# Nanobody substitutions against a Lactococcus DUF3850 domain-containing protein

Target, the DUF3850 domain-containing protein from Lactococcus: MKTHELKLDVKYFDEVKNGTKNFEIRKNDRDFKVGDILILKAFMPGLKTFVKWGEIINPLNDYRMSHNYMSCAEKEADTIKVKIVEIMSWDQLSEPDDEKSMFSFETVNSQIQQVLKDYFKADRLPKGFAILGIEVVK

Starting nanobody (VHH), numbered sequentially along the chain: QVQLVESGGGLVQSGDSLRLSCTASGRNFKYSTMGWYRQAPGKRRELVADIDEDGSTYYADSVKGRFTISRDNTKDTVYLQMNSLKPEDTAVYYCNAYDTLISEEYWGKGTQVTVSS

In silico complex, binder last:
Amino acid sequence: MKTHELKLDVKYFDEVKNGTKNFEIRKNDRDFKVGDILILKAFMPGLKTFVKWGEIINPLNDYRMSHNYMSCAEKEADTIKVKIVEIMSWDQLSEPDDEKSMFSFETVNSQIQQVLKDYFKADRLPKGFAILGIEVVK
Amino acid sequence: QVQLVESGGGLVQSGDSLRLSCTASGRNFKYSTMGWYRQAPGKRRELVADIDEDGSTYYADSVKGRFTISRDNTKDTVYLQMNSLKPEDTAVYYCNAYDTLISEEYWGKGTQVTVSS
């Protein structure tokens, strides 16, 4: 069992935390295995900085407290700990369907197909990629 | 498969304008934060400007008010309009894409911009 530290765009944090996004598509350059742990670190790609959730007092708004993601060191970033519960590799797209797979469930399959069609402009996962079914570790 | 190809660099005089283009292929880059970086000889690569998926922009202080970043997602192209060029703007300019969906980063090979006094 390995632990992998990965960046996650902070805009996806809530969906992963609440389970509405229960898969990740990643280049499989780390030999991901079922049972491995992912530490997903909050990241803002535009400024290339790690972030954490914080309270901000805005003096122009006359002492109203607000909350926002604030840049921070990598070790201080907000994280989500998830476990890999299932993997579908690009080379497994020719394998027989497994009705017990989370990837066969209609909602998950529909989301994956949308990403393939819209983002990858393809009807199957590109070479070297994998789909990681994930569960939040409490 | 993923390619970023810059164009529009060249030699110009101080005060001139140039427009850089970066055309991306192999993915739908509407899911990417796109940016321009530059590196002058003997200096570190620095962010010039970026534009996120929603069109929000950021500019380095040294170029603010002179440079404008924009994107055309129907062409998978990001632009950098560079006005009022100075000799200090001389550098190799690199296109960058950060794909937020799968957390992958891509770089172009760069295009030279040279501003003579």

All structures and binding changes described here were computed predictions for each variant, not measurements.

## Histidine in place of Glu105

This substitution in the nanobody's CDR3 was computed to be strongly unfavorable. Glu105 had formed a salt bridge with target Lys48, which a mostly neutral histidine could not replace. That loss may explain why the variant had no reliable pose.

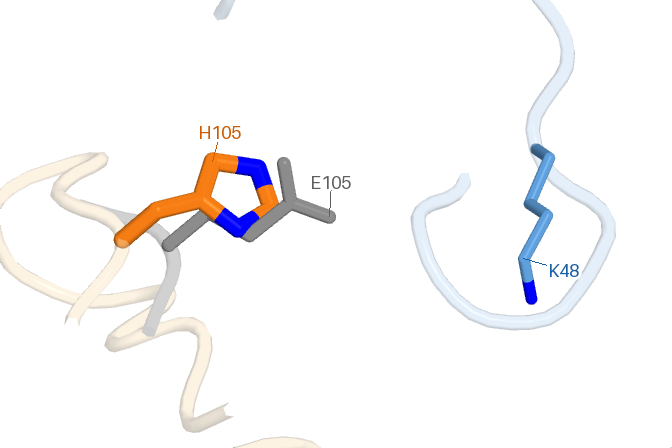
Histidine in place of Glu105 near target Lys48, with the old side chain gray, the new one orange and target residues blue. In every panel, a dashed line is a polar contact in that particular model; some don't hold up in repeat predictions, and the text doesn't count them.

## Glycine in place of Asn28

The predicted effect of this CDR1 substitution was positive, and the variant became the working design. Asn28 had hydrogen-bonded to target Asp118 and Tyr119, whereas glycine only grazed Tyr119. The binder also lost Tyr31's hydrogen bond to Asp118 and Asp76's salt bridge to target Lys121, although its Glu105 now packed against Lys48. These contacts did not explain the gain; glycine may have eased the loop's backbone.

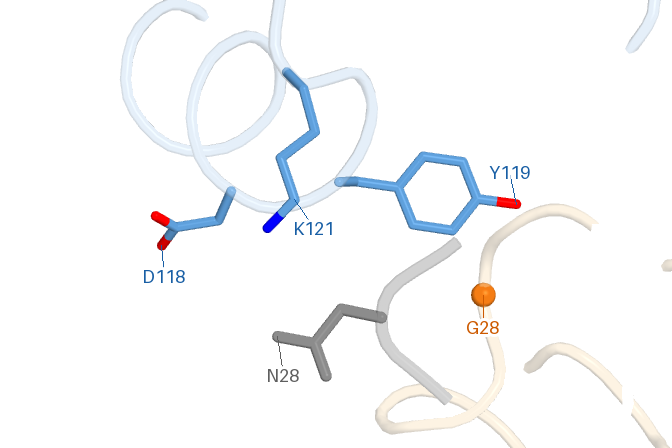
Glycine in place of Asn28, with target Asp118, Tyr119 and Lys121.

## Methionine in place of Tyr31, serine of Thr33, leucine of Ser103 and proline of Glu104

Together, these substitutions badly underperformed the working design in silico. In CDR1, Tyr31 had rested on target Tyr119 and Thr33 on target Pro45. In CDR3, Ser103 had brushed target Lys7 and Arg26, while Glu104 lay against target Lys27. The complex became uncertain, and no single substitution could be blamed.

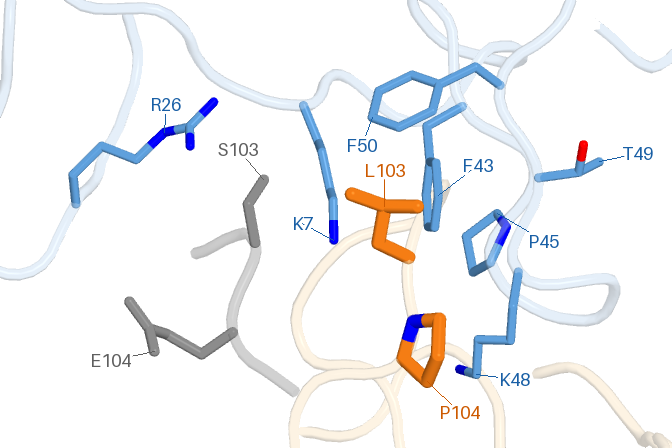
Leucine in place of Ser103 and proline in place of Glu104, overlaid on the earlier pose near target Lys7, Arg26 and Lys48.

## Valine in place of Ile102

Shortening this CDR3 side chain was expected to reduce affinity sharply. Ile102 had packed against target Ile25, Tyr119 and Phe129, and valine gave no dependable pose. With these neighbors and this loop arrangement, the smaller residue perhaps left the hydrophobic patch underfilled.

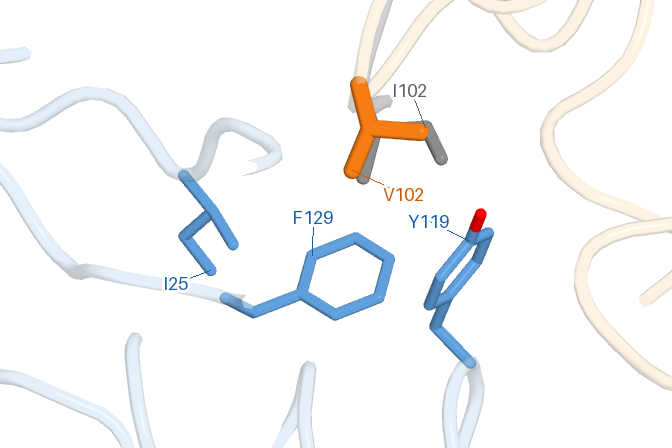
Valine in place of Ile102, with target Ile25, Tyr119 and Phe129.

## Arginine in place of Ser103

Here the predicted effect was strongly negative. The binder's serine had made only glancing contact with target Lys7 and Arg26. A long, positive side chain would plausibly crowd and repel both, though the variant's placement was too uncertain to show it.

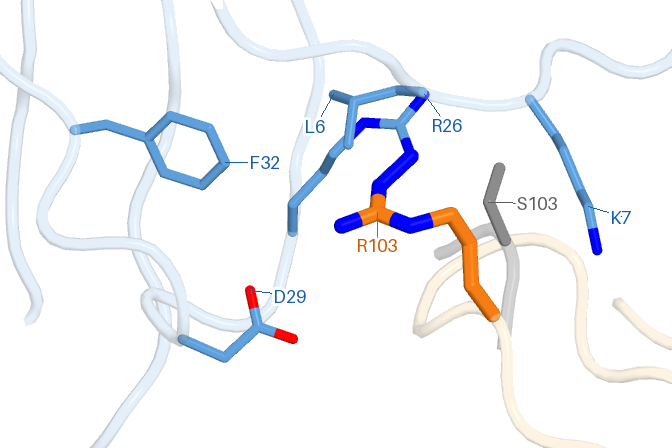
Arginine in place of Ser103, with target Lys7, Arg26 and Asp29.

## Phenylalanine in place of Leu101

This variant fell far below the working design in silico and lacked a convincing pose. Leu101, in CDR3, had packed against target Val115 and Tyr119. Phenylalanine was also hydrophobic, so shape was the likelier problem.

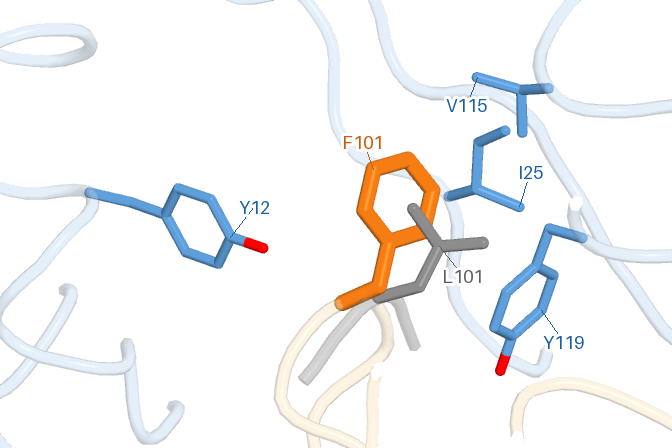
Phenylalanine in place of Leu101, with target Tyr12, Ile25, Val115 and Tyr119.

## Glutamine in place of Glu104

Neutralizing this CDR3 residue was computed to be highly unfavorable. Glu104 had lain against target Lys27, but also near the like-charged target Asp29. Attraction to the lysine may have outweighed that repulsion, although no trustworthy pose emerged to check.

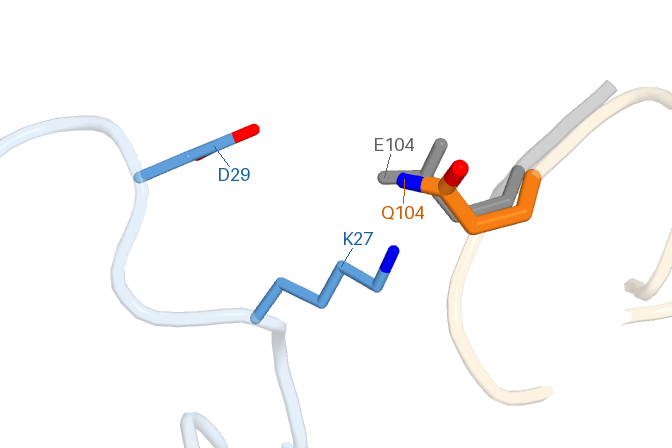
Glutamine in place of Glu104, with target Lys27 and Asp29.

## Tyrosine in place of Asn96

A large drop in affinity was expected from this CDR3 substitution. Asn96 had hydrogen-bonded to target Lys48, and the variant could not be placed with confidence. The bulky ring probably fitted poorly where a short polar group had met the lysine.

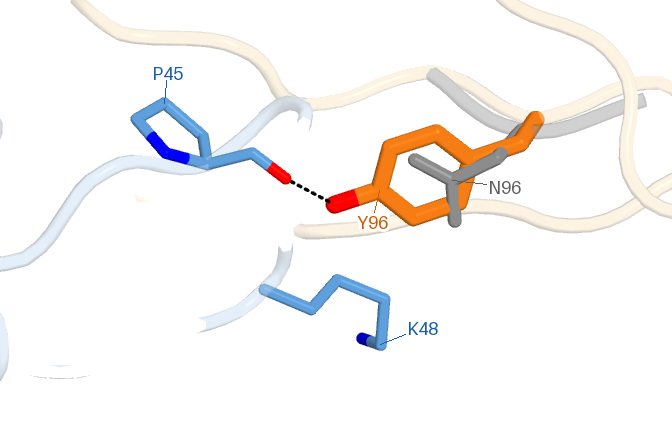
Tyrosine in place of Asn96, with target Pro45 and Lys48.

## Glycine in place of Glu53

This CDR2 variant outperformed the working design in silico and replaced it. Glycine gave up Glu53's salt bridge and hardly reached target Lys11, but the binder's Asp52 took over the pairing. Binder Lys30 also gained a salt bridge to target Asp118, and binder Arg27 packed on Phe129, while Ile102 left Tyr119. The loop apparently had an acid to spare.

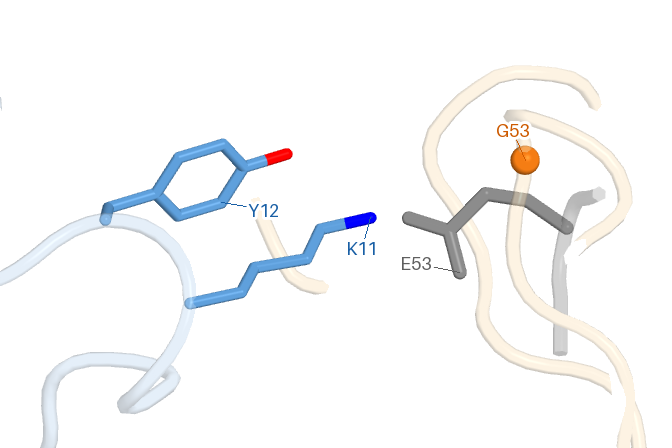
Glycine in place of Glu53, with target Lys11 and Tyr12.

## Threonine in place of Ser32 and valine in place of Ile102

The pair's predicted effect was negative. Neither serine nor threonine at CDR1 position 32 touched the target consistently. Ile102 had packed on target Phe129, whereas valine only skimmed Lys27, Tyr119 and Phe129. Looser packing may have contributed, but the two effects could not be separated.

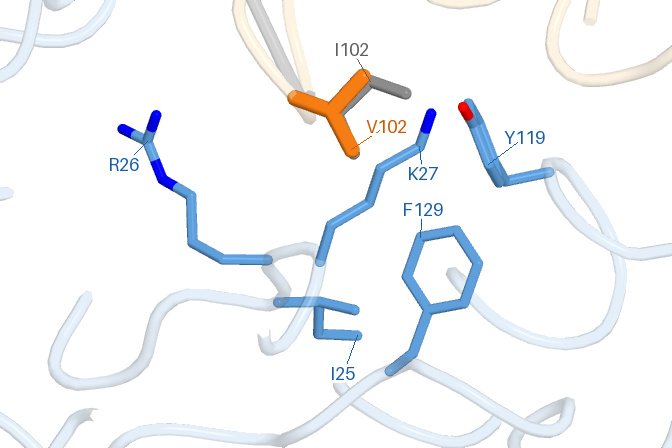
Valine in place of Ile102, with target Lys27, Tyr119 and Phe129.

## Asparagine in place of Asp52 and glycine in place of Ser103

These substitutions were expected to reduce affinity greatly, and left the pose unresolved. The binder's Asp52 had formed salt bridges with target Lys11 and Arg64, and its Ser103 had hydrogen-bonded to target Arg26. Asparagine removed the charge and glycine the hydroxyl, so either could have mattered.

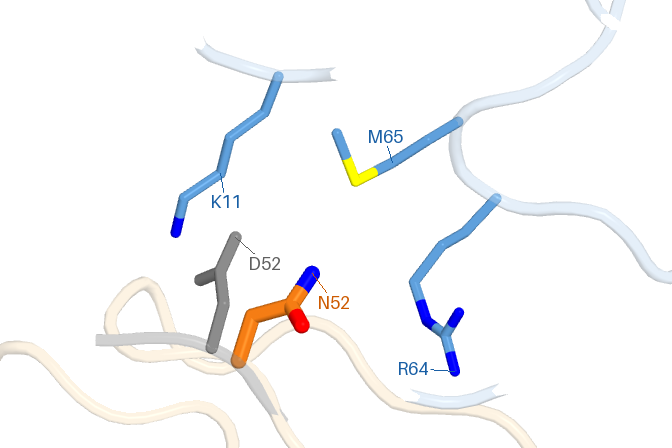
Asparagine in place of Asp52, with target Lys11, Arg64 and Met65.

## Asparagine in place of Asp99

On its own, this CDR3 substitution was computed to be very unfavorable. Asparagine still packed on target Tyr119 but lost aspartate's hydrogen bond to it. Binder Arg27, Thr33 and Leu101 lost packing on Phe129, Pro45 and Ile25, respectively. New contacts, from Tyr31 to target Asp118 and from Ile102 to Tyr119, apparently did not compensate in this setting.

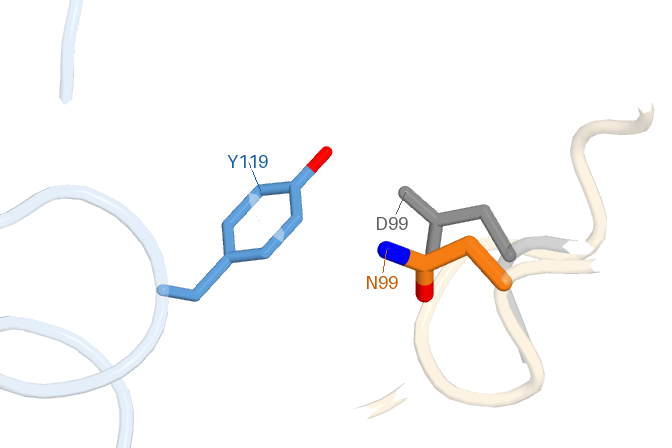
Asparagine in place of Asp99, with target Tyr119.

## Lysine in place of Tyr58 and Tyr98, threonine of Leu101 and tyrosine of Ile102

The combination underperformed by a wide margin in silico, with no credible pose. In CDR2, Tyr58 had packed on target Leu47 and Asn61. In CDR3, Tyr98 had covered target Phe43 and Pro45, Leu101 had met Ile25, Val115 and Tyr119, and Ile102 had met Phe129. Disturbing so much hydrophobic packing at once was the likely cost.

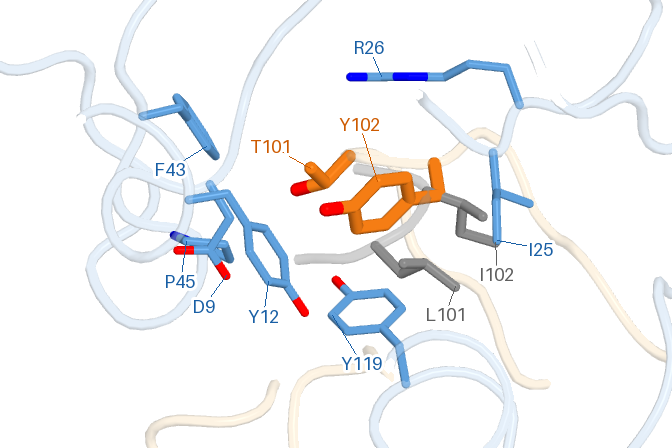
Tyrosine in place of Ile102 and threonine in place of Leu101, with target Tyr12, Ile25 and Tyr119.

## Alanine in place of Lys30, aspartate of Asn96, asparagine of Asp99 and valine of Ile102

This set was expected to enhance affinity and was carried forward as the working design. Ala30 kept the packing on target Asp118 without the salt bridge. Asp96 turned the hydrogen bond to target Lys48 into a salt bridge. Asn99 again only packed on Tyr119, while Val102 shifted from target Phe129 to Ile25, Tyr119 and Phe120.

Elsewhere in the binder, Gly28 made a backbone hydrogen bond with Tyr119, Tyr31 bonded to Asp118, and Asp76 paired with Lys121. Leu101 left target Ile25, Val115 and Tyr119. Asn99 and Val102 had each been unfavorable alone, so their effects seemed to depend on context, and no one substitution could take the credit.

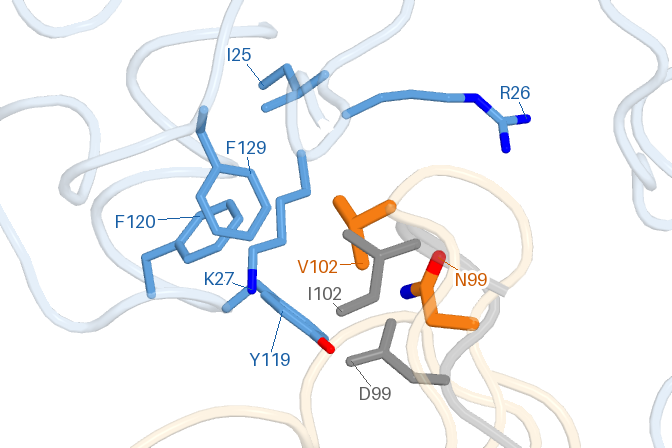
Valine in place of Ile102 and asparagine in place of Asp99, with target Ile25, Tyr119 and Phe120.

## Threonine in place of Ser32

Made singly, this CDR1 substitution had a strongly negative predicted effect, and the pose became unreliable. Ser32 had only just reached target Tyr119, so contacts explained little. The added methyl group may have disturbed the loop.

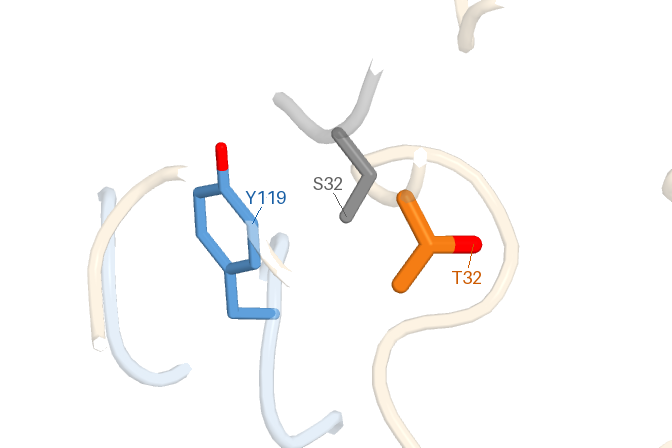
Threonine in place of Ser32, with target Tyr119.

## Isoleucine in place of Leu101

This CDR3 isomer swap was expected to reduce affinity severely. Leu101 by now packed on target Tyr12 and Lys21, and isoleucine yielded no well-defined complex. With size and hydrophobicity unchanged, branching next to the backbone was the probable obstacle.

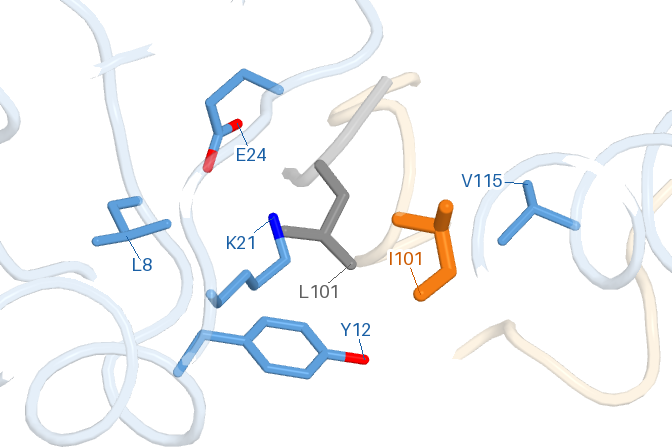
Isoleucine in place of Leu101, with target Tyr12, Lys21 and Val115.

## Asparagine in place of Ser56 and glycine in place of Ser103

The pair was computed to be favorable and became the working design. CDR2 position 56 made no lasting target contact before or after. Gly103 traded serine's hydrogen bond to target Arg26 for a faint touch, and binder Thr100, Val102 and Glu104 lost packing on Lys7, Ile25 and Tyr119, respectively. The contacts did not account for the gain. Glycine's tolerance here did suggest that the earlier loss with Asn52 owed more to the missing charge.

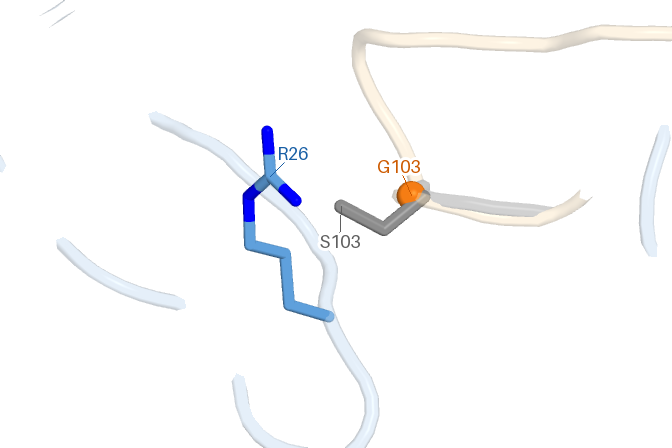
Glycine in place of Ser103, with target Arg26.

## The resulting design and the target's preferences

That variant was the best overall, far outperforming the starting nanobody in silico with a confidently modelled interface. It carried Gly28, Ala30, Gly53, Asn56, Asp96, Asn99, Val102 and Gly103.

Final sequence: QVQLVESGGGLVQSGDSLRLSCTASGRGFAYSTMGWYRQAPGKRRELVADIDGDGNTYYADSVKGRFTISRDNTKDTVYLQMNSLKPEDTAVYYCDAYNTLVGEEYWGKGTQVTVSS

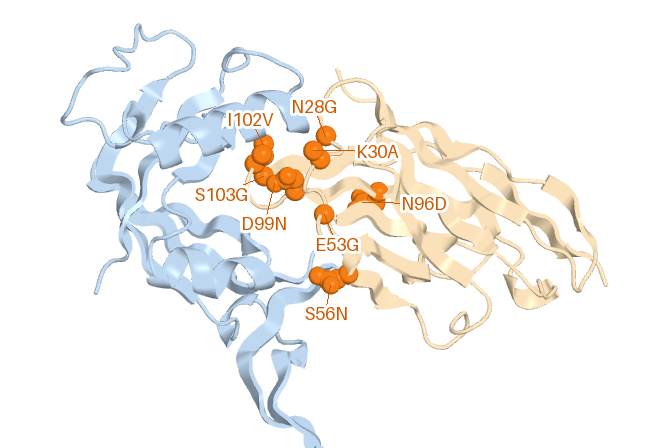
The final complex, with the target pale blue, the binder pale orange and side chains that differ from the start as orange spheres.

The predictions favored acidic binder residues facing the target's lysines: Asp96 and Glu105 at Lys48, Asp52 and Asp54 at Lys11, and Asp76 at Lys121. They also favored covering the target's helical Asp118, Tyr119 and Phe120 with binder Arg27, Ala30, Tyr31, Asn99 and Val102, supported by hydrogen bonds from Gly28, Tyr31 and Glu104. Binder Tyr98 and Tyr58 supplied aromatic packing on target Phe43, Pro45 and Leu47, and leucine suited position 101 better than either single replacement.

Glycine was favored at binder positions 28 and 53 and accepted at 103. The predictions argued against bulk at 96 or 103, threonine at 32, and removing the charge at 104, 105 or probably 52. Asn99 and Val102 were favored only together with Ala30 and Asp96.